Target: HMA domain-containing protein from Petrosaviidae, possibly a single domain of it: METIELKVEMVAIHEKRLRKCLSKVRGIEKVEVDGSIQKVVVTGYANRNKILKALRRVGLRVEFWSPHNEILNAYASASLMINNFIFF

Starting antibody Fv, numbered sequentially along each chain: VH: EVQLVESGGGLVQPGGSLRLSCVASGFTFSDNYMNWVRQAPGKGLEWLSYINKDGSYAYYADSVKGRFTISRDNAKNSMYLQMNSLRAEDTAVYYCVRLYIGTNSSGTLLVVQSWGQGTLVTVSS VL: DIVMTQSPLSLPVTPGEPASISCRSSQSVVYQSLNVLDWYLQKPGQSPQLLIYLASNRFSGVPDRFSGSGSGTDFTLKISRVEAEDVGVYYCMQFLDSYTFGQGTRLEIK

The two are predicted to dock like this:
């Protein structure tokens, strides 16, 4: 049993599409989505490259999670607060 | 006042090990990413490693991956670099660097970075 | 690997005159609309210090004569009026994929 961590752009909006795609992949036992940091965790016996390819095939922008993504997301999250401050 | 004080550098033979320490004061240590950056004599900079706030994630440059281990002890305001299987090309000044990423009271991105004075590691036969 | 190329590598400047340093990346360094590129200065005998983060944001305490600009692959650091205290080596650094510094630009007073 393996845990595969992914970064999926705008996964909060695409969660239904992501879960539908992964439901067709054999060997997946659990899918956890954290939309606030665009992180998806897949647990099971499925091949990591097949999962990545399947998600890309349905139009999702996905890559393997890396420790470096945490720093990048810290900058991005702090910058988004600035951009969302305007009331119109 | 913010201080970052590195220690543990020195002369070591190839294949040897050293443990560097960085003791921090003047800021909330646990709210900061901690980093090691090195500079070989007469050369440019290399960002080696960082560790997140609770120590759950670490990044390593390919040049040191598998040989170096970063760690932190938030109760002691300290960060460490365990260096194993040292090579001549690891000879450098090693800097402790803190990084805070957040927002100020106005909701604007706030980035704070502070550097220590560095500690010299010499790897030579 | 993303290669960062700085020009010029040596920059003699008359005090009071402007200076400009170029940094080019071998591929785009954009993360979610952010240019993940920083500028550093290392003054003689000192540790490096952050000048500009995310291409264009001045770090706290950095004089407003320093400005950063550019996007994607082409970035510029400008000093509107060079002062004697600006002497040192300037580095750009990308951190989109790994961390890669440019080779440095040595600014000197002539």
């Amino acid at each position: 049993m393996e845990t595969i961590e992914l970064k999926v752009e705008m996964v909060a909006i695409h969660e239904k599409r992501l879960r539908k795609c992964l439901s067709k992949v054999r060997g997946i036992e659990k899918v956890e989505v954290d939309g606030s940091i665009q992180k998806v965790v897949v647990t099971g016996y499925a091949n990591r490259n097949k999962i990545l390819k399947a998600l890309r095939r349905v139009g999702l922008r996905v890559e393997f999670w890396s420790p470096h993504n945490e720093i990048l997301n810290a900058y991005a999250s702090a910058s988004l607060m600035i951009n969302n401050f305007i009331f119109f | 006042e913010v201080q970052l004080v590195e220690s543990g550098g020195g002369l070591v033979q190839p294949g040897g090990s050293l443990r560097l320490s960085c003791v921090a004061s003047g800021f909330t240590f646990s709210d900061n990413y901690m980093n090691w950056v090195r500079q070989a004599p007469g050369k440019g900079l290399e960002w080696l490693s960082y560790i997140n706030k609770d120590g759950s994630y670490a990044y390593y440059a390919d040049s040191v991956k598998g040989r170096f281990t970063i760690s932190r002890d938030n109760a002691k305001n300290s960060m460490y670099l365990q260096m194993n299987s040292l090579r001549a090309e690891d000879t450098a000044v090693y800097y402790c660097v803190r990084l805070y990423i957040g927002t100020n009271s106005s909701g604007t991105l706030l980035v704070v970075q502070s550097w220590g004075q560095g500690t010299l590691v010499t790897v030579s036969s | 690997d993303i290669v960062m190329t700085q020009s010029p590598l040596s920059l003699p400047v008359t005090p009071g005159e402007p200076a400009s340093i170029s940094c080019r990346s071998s591929q785009s360094v954009v993360y979610q609309s952010l240019n993940v590129l920083d500028w550093y200065l290392q003054k003689p005998g000192q540790s490096p210090q952050l000048l500009i983060y995310l291409a264009s944001n001045r770090f706290s305490g950095v004089p407003d004569r320093f400005s950063g600009s550019g996007s994607g692959t082409d970035f510029t650091l400008k000093i509107s009026r060079v002062e004697a205290e600006d002497v040192g080596v300037y580095y750009c650094m990308q951190f989109l994929d790994s961390y890669t510094f440019g080779q440095g630009t040595r600014l000197e007073i002539k």

All structures and binding outcomes here are computed predictions, not measurements.

## Step 1

Q: Light L96, in CDR-L3, only grazes target H68 and L72. What does light L96F do?

A: It scores about level with the start, which remains the parent sequence. The ring grazes the same residues, suggesting that extra bulk finds little to fill. Heavy Y57 gains contacts with target E5 and W65, without a clear benefit.

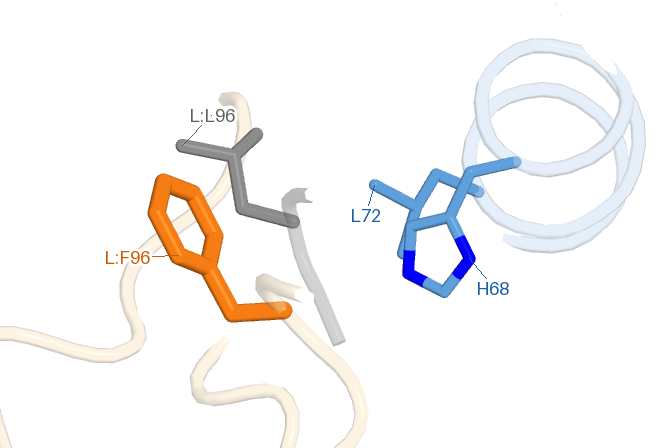
Light L96F beside target H68 and L72, with the old side chain gray, the new one orange and the target residues blue. These views use one predicted model apiece and draw its polar contacts as dashes; a bond that most other predictions lack is treated as absent in the text.

## Step 2

Q: Heavy Y57 in CDR-H2 brushes target E70. Light F95 in CDR-L3 rests on target L72 and Y75, and its backbone hydrogen-bonds to H68. How does heavy Y57N + light F95I fare?

A: It comes out ahead in the prediction and becomes the parent sequence. Heavy N57 lies against target P67 and hydrogen-bonds to its backbone, while light I95 keeps the nonpolar contacts but loses the backbone bond. Heavy Y33 gains a hydrogen bond to target E70, and light Q32 engages target E9 and Q38. Neither replacement can be credited alone.

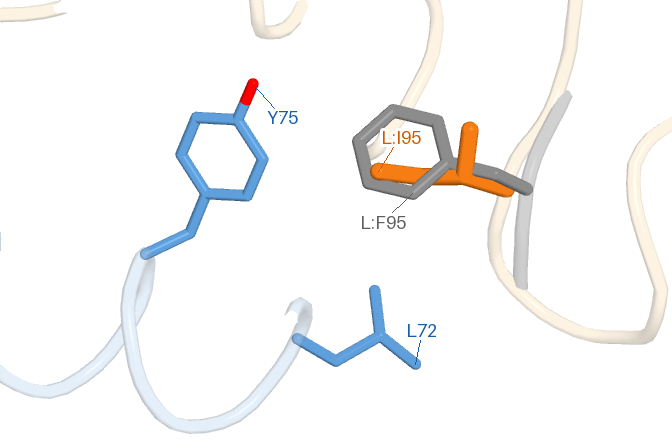
Light F95I with target L72 and Y75, the old binder overlaid on the new pose.

## Step 3

Q: Light Q32 in CDR-L1 touches target E9 and A76 and hydrogen-bonds to Q38. What follows from light Q32K?

A: The predicted effect is negative, so glutamine stays. Lysine keeps only the target A76 contact, and hydrogen bonds to target P67 and K7 disappear elsewhere. Despite the nearby glutamate, a neutral amide seems to fit better than a positive charge.

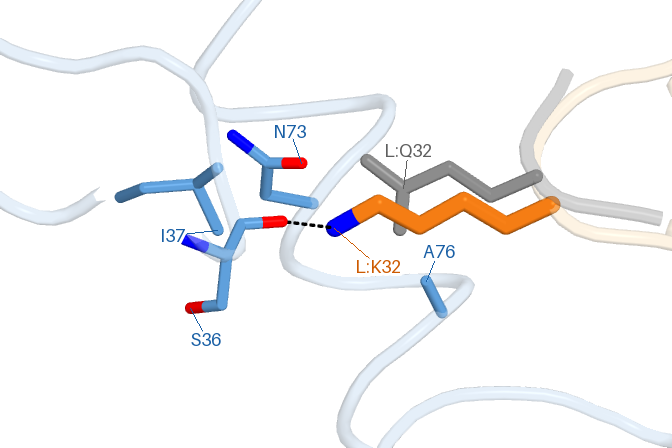
Light Q32K with target S36, I37, N73 and A76, the old binder overlaid on the new pose.

## Step 4

Q: Heavy N57 sits against target P67 and hydrogen-bonds to its backbone. How does heavy N57I compare?

A: It scores far below the parent sequence and is dropped, with no reliable bound arrangement. Isoleucine's side chain cannot hydrogen-bond and branches close to the backbone, either of which may be unsuitable beside this target loop.

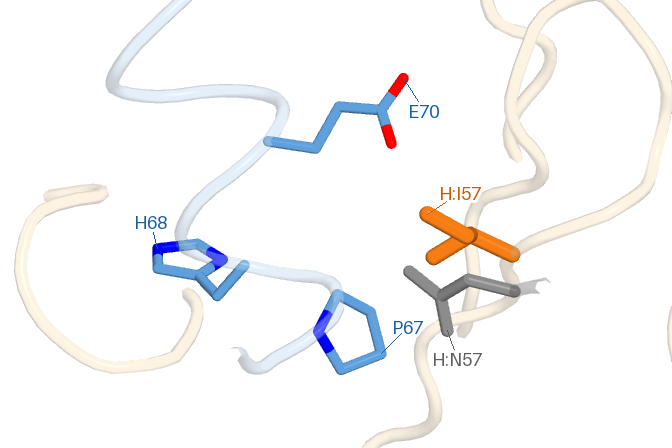
Heavy N57I near target P67, H68 and E70.

## Step 5

Q: In CDR-H3, heavy L99 contacts target I71, and heavy L109 skims target A78, S79 and I82. What happens with heavy L99S + heavy L109R?

A: This variant is predicted to bind much more weakly, and both leucines stay. Its placement on the target is uncertain. Serine may leave a gap, or arginine may put a charge against a largely nonpolar helix face; the effects cannot be separated.

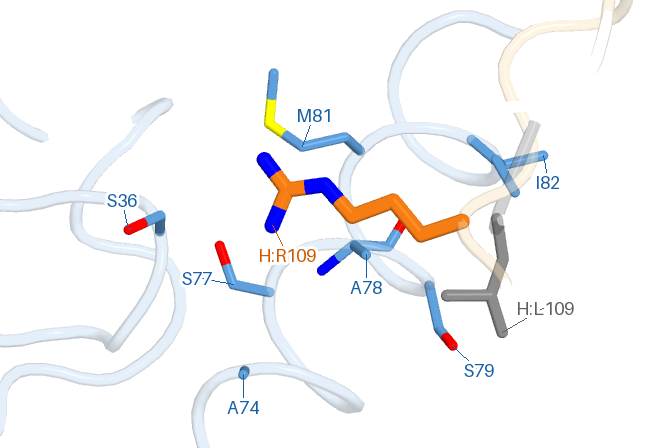
Heavy L109R overlaid on the earlier pose, near target residues including A78, S79 and I82.

## Step 6

Q: Heavy Y33 in CDR-H1 lies against target E70 and I71, hydrogen-bonding to E70. Light L54 in CDR-L2 touches target Y75. What does heavy Y33V + light L54R do?

A: It gives a far poorer predicted binder that cannot be placed with confidence, and it is discarded. Valine lacks tyrosine's reach and hydroxyl, while arginine brings charge to a nonpolar contact. Either or both could be responsible.

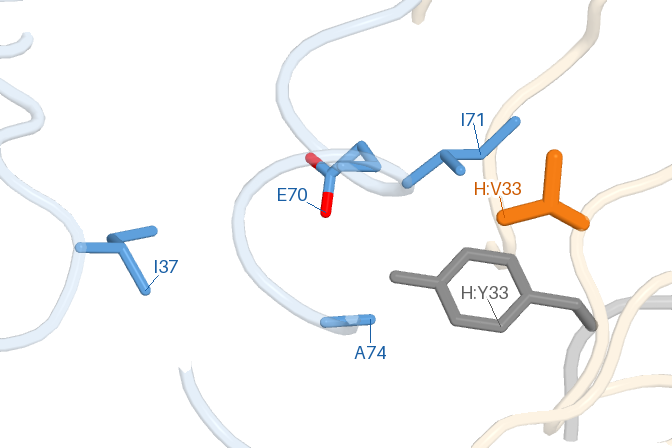
Heavy Y33V with target I37, E70, I71 and A74.

## Step 7

Q: Light L34 in CDR-L1 nestles against target Y75, A76 and S79. What is the effect of light L34S?

A: The predicted effect is strongly negative, so leucine is retained. No dependable complex emerges. Small, polar serine probably cannot cover this patch of helix as leucine does.

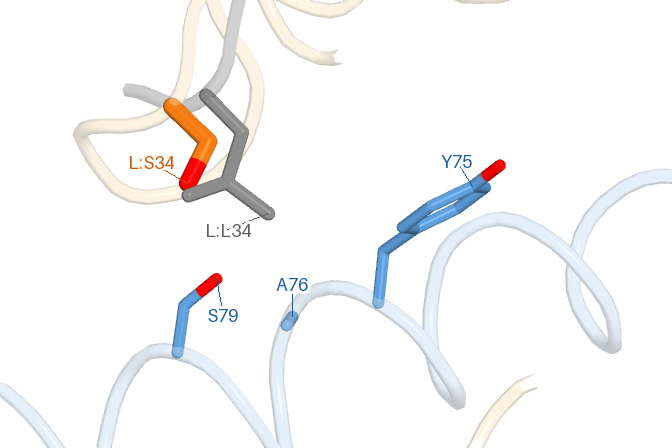
Light L34S beside target Y75, A76 and S79.

## Step 8

Q: Heavy G107 in CDR-H3 makes only glancing contact with target I82. How does heavy G107D fare?

A: It scores above the parent sequence and is carried forward. Aspartate reaches target F85, and heavy Y50 moves its hydrogen bond from the backbone of target P67 to that of H68. Added contact or a less flexible loop may help; no charge pairing appears.

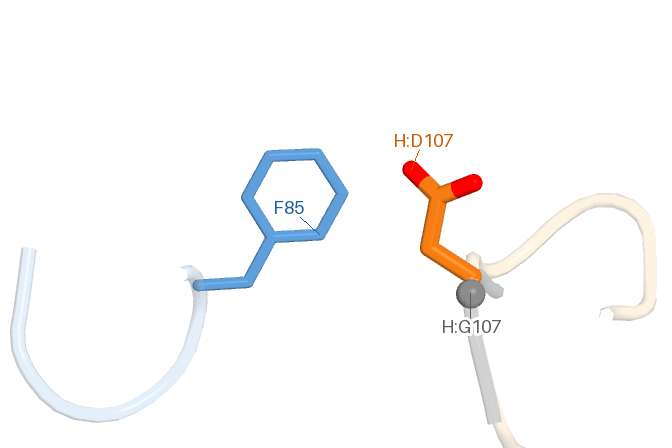
Heavy G107D with target F85.

## Step 9

Q: Light L34 still covers target Y75, A76 and S79. What does light L34K do?

A: It comes out far behind in the prediction and is not kept. Lysine finds no stable contact and the antibody shifts. Some new contacts form, but heavy Y50 loses its hold on target H68 and I71, and heavy N52 its bond to target E70. Together with the serine result, this suggests a need for nonpolar bulk.

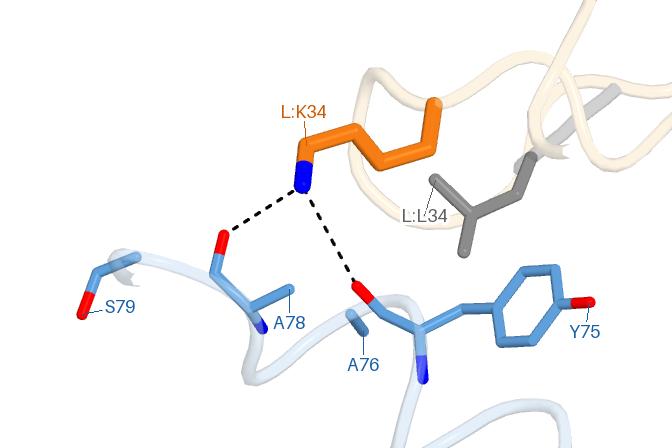
Light L34K near target Y75, A76, A78 and S79.

## Step 10

Q: Heavy N57 touches target P67 and bonds to its backbone, while heavy V111 in CDR-H3 meets target Y75. How does heavy N57Y + heavy V111L compare?

A: The pair is predicted to bind more tightly and becomes the parent sequence. The restored tyrosine gives up the hydrogen bond but spans target P67 and H68, and leucine stays on target Y75. Heavy T108 now touches target I82, and light Q32 hydrogen-bonds to target K7. Broader packing may explain the gain, though each replacement's share is unknown.

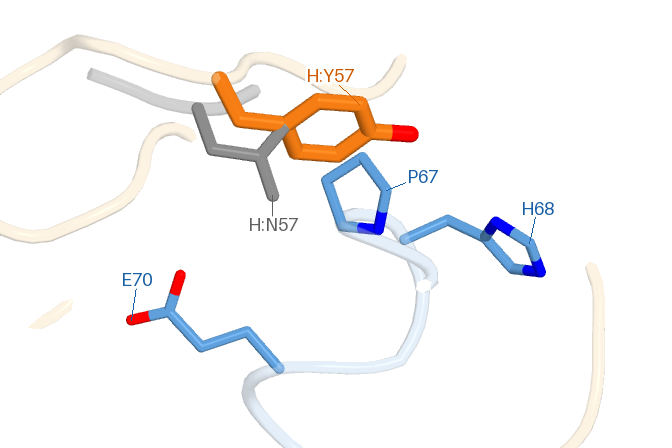
Heavy N57Y with target P67, H68 and E70.

## Step 11

Q: Heavy Y50 in CDR-H2 hydrogen-bonds to the backbone of target H68 and leans on I71. Heavy I101 in CDR-H3 contacts target A74 and Y75. What comes of heavy Y50K + heavy I101V?

A: It scores far below the parent sequence, which stands, and its binding position is unresolved. Losing the aromatic ring, shortening the isoleucine, or both may loosen the fit against the helix.

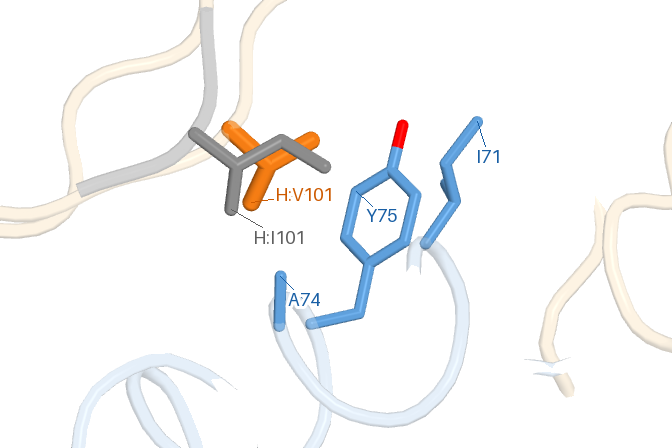
Heavy I101V overlaid on the earlier pose, with target I71, A74 and Y75.

## Step 12

Q: Heavy I101 rests on target A74 and Y75, whereas heavy V112, also in CDR-H3, has no consistent target contact. What about heavy I101V + heavy V112M?

A: This is a much poorer predicted binder, with no trustworthy pose, and it is set aside. The valine replacement is shared with the previous step, but having a partner each time, it cannot be singled out as the cause.

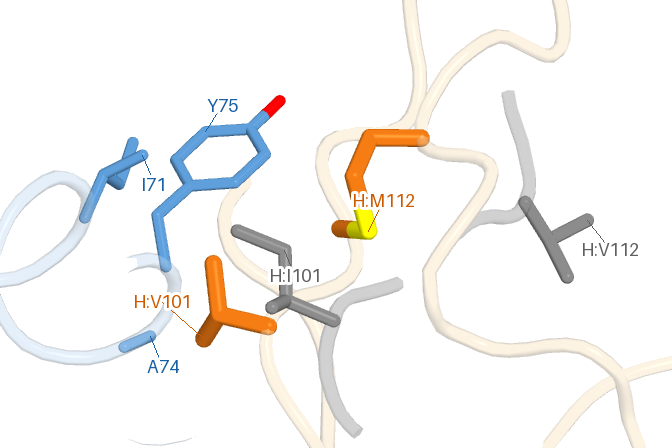
Heavy I101V + heavy V112M overlaid on the earlier pose, with target I71, A74 and Y75.

## Step 13

Q: Heavy L109 touches target A78. Light Y31 in CDR-L1 hydrogen-bonds to target K7 and N73 and lies across N69, L72 and N73. How does heavy L109F + light Y31R fare?

A: The prediction puts it far behind, without a reliable complex, so neither replacement stays. Arginine removes a well-connected ring and may repel target K7, although crowding by phenylalanine could also contribute.

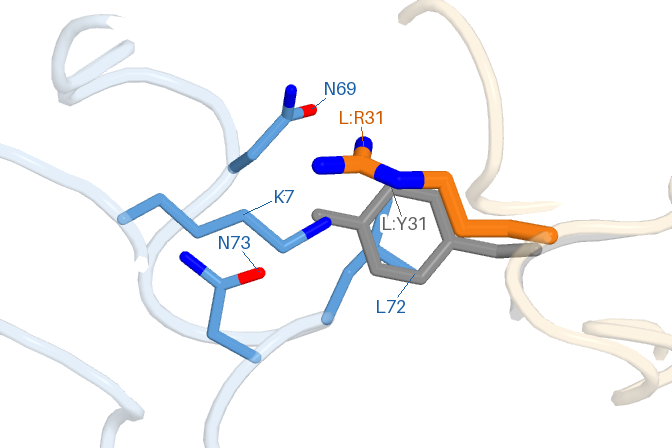
Light Y31R overlaid on the earlier pose, with target K7, N69, L72 and N73.

## Step 14

Q: Heavy Y50 links the backbone of target H68 with target I71. What does heavy Y50K do alone?

A: Predicted binding is much weaker, and tyrosine stays. The variant cannot be docked with confidence. Flexible, charged lysine probably cannot reproduce the ring's packing and the placement of its hydroxyl. This replacement would suffice to explain step 11.

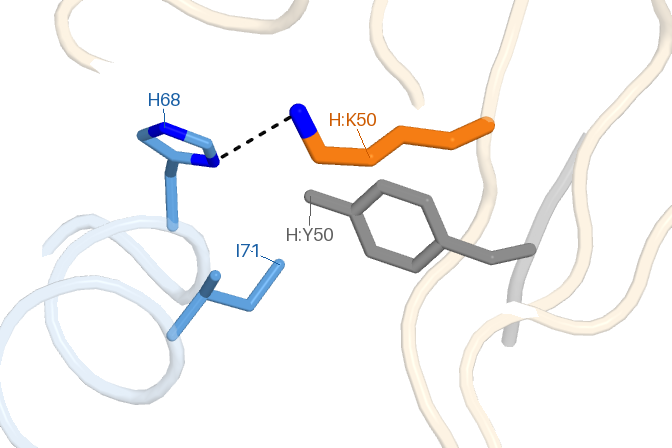
Heavy Y50K beside target H68 and I71.

## Step 15

Q: Heavy V112 makes no lasting contact with the target. What does heavy V112M do alone?

A: Its predicted effect is strongly negative, the pose is uncertain, and valine is kept. Target contacts do not explain this; perhaps valine supports the shape of CDR-H3. This replacement could account for step 12, leaving the effect of heavy I101V alone unknown.

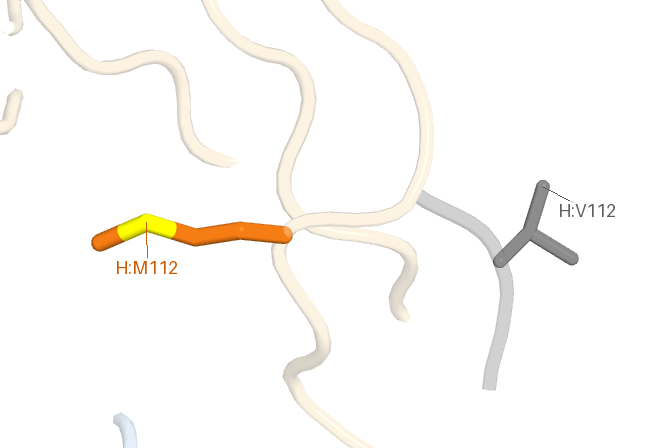
Heavy V112M, with no target residue close enough to draw.

## Step 16

Q: In CDR-H2, heavy N52 hydrogen-bonds to target E70, and heavy Y57 covers target P67 and H68. What follows from heavy N52P + heavy Y57K?

A: The variant scores far below the parent sequence and is dropped, lacking a convincing bound structure. Proline removes a hydrogen-bonding amide and may distort the loop, while lysine gives up a flat packing surface. Their separate effects are untested.

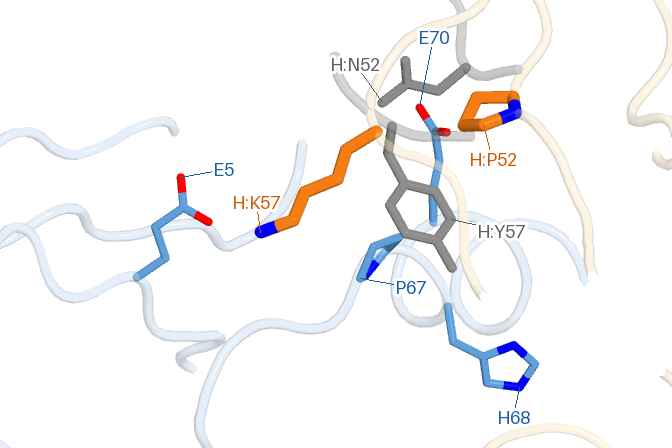
Heavy N52P + heavy Y57K with target E5, P67, H68 and E70.

## Step 17

Q: Heavy N32 in CDR-H1 has no regular contact with the target. How does heavy N32S compare?

A: The predicted effect is roughly neutral, and the parent sequence is unchanged. Serine likewise finds no steady partner. Heavy T108 loses its contact with target I82, suggesting that this contact matters little.

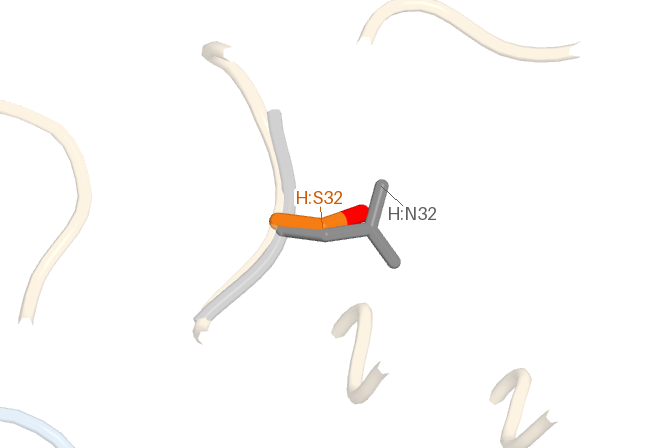
Heavy N32S, with no target residue near enough to show.

## The resulting design

The best design is the one from step 10, which scores far above the start in the prediction. It carries heavy G107D + heavy V111L + light F95I, with heavy position 57 back at its original tyrosine.

Final sequence: VH: EVQLVESGGGLVQPGGSLRLSCVASGFTFSDNYMNWVRQAPGKGLEWLSYINKDGSYAYYADSVKGRFTISRDNAKNSMYLQMNSLRAEDTAVYYCVRLYIGTNSSDTLLLVQSWGQGTLVTVSS VL: DIVMTQSPLSLPVTPGEPASISCRSSQSVVYQSLNVLDWYLQKPGQSPQLLIYLASNRFSGVPDRFSGSGSGTDFTLKISRVEAEDVGVYYCMQILDSYTFGQGTRLEIK

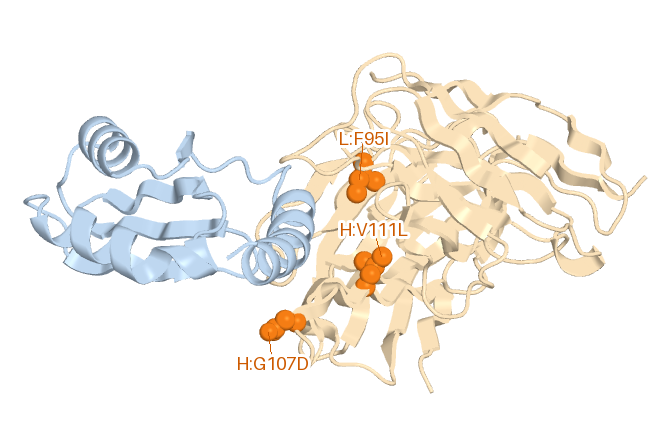
The whole final complex, with the target pale blue, the binder pale orange and side chains that differ from the start as orange spheres.

## What this target wants

The predictions favor nonpolar cover along the target helix from I71 to A78. Target Y75 is central, surrounded by heavy I101 and L111 and light L34, L54 and I95. The evidence is clearest for leucine at light 34. Farther along, aspartate at heavy 107 reaches target F85 and is the only replacement predicted to help on its own.

Around target P67 to N73, the favored design uses aromatic rings and neutral hydrogen-bonding groups: tyrosines at heavy 33, 50 and 57 and light 31, and asparagine at heavy 52. Glutamine at light 32 adds bonds to target K7 and Q38. Single replacements support heavy Y50 and light Q32, while the case for the others rests on contacts and paired changes. Heavy 57 also accommodates asparagine.

The predictions argue against lysine at light 32, light 34 or heavy 50, serine at light 34, and isoleucine at heavy 57. Every variant that adds lysine or arginine falls behind, although several carry a second replacement. They also favor keeping the compact valine at heavy 112 over methionine, even though it has no steady contact with the target.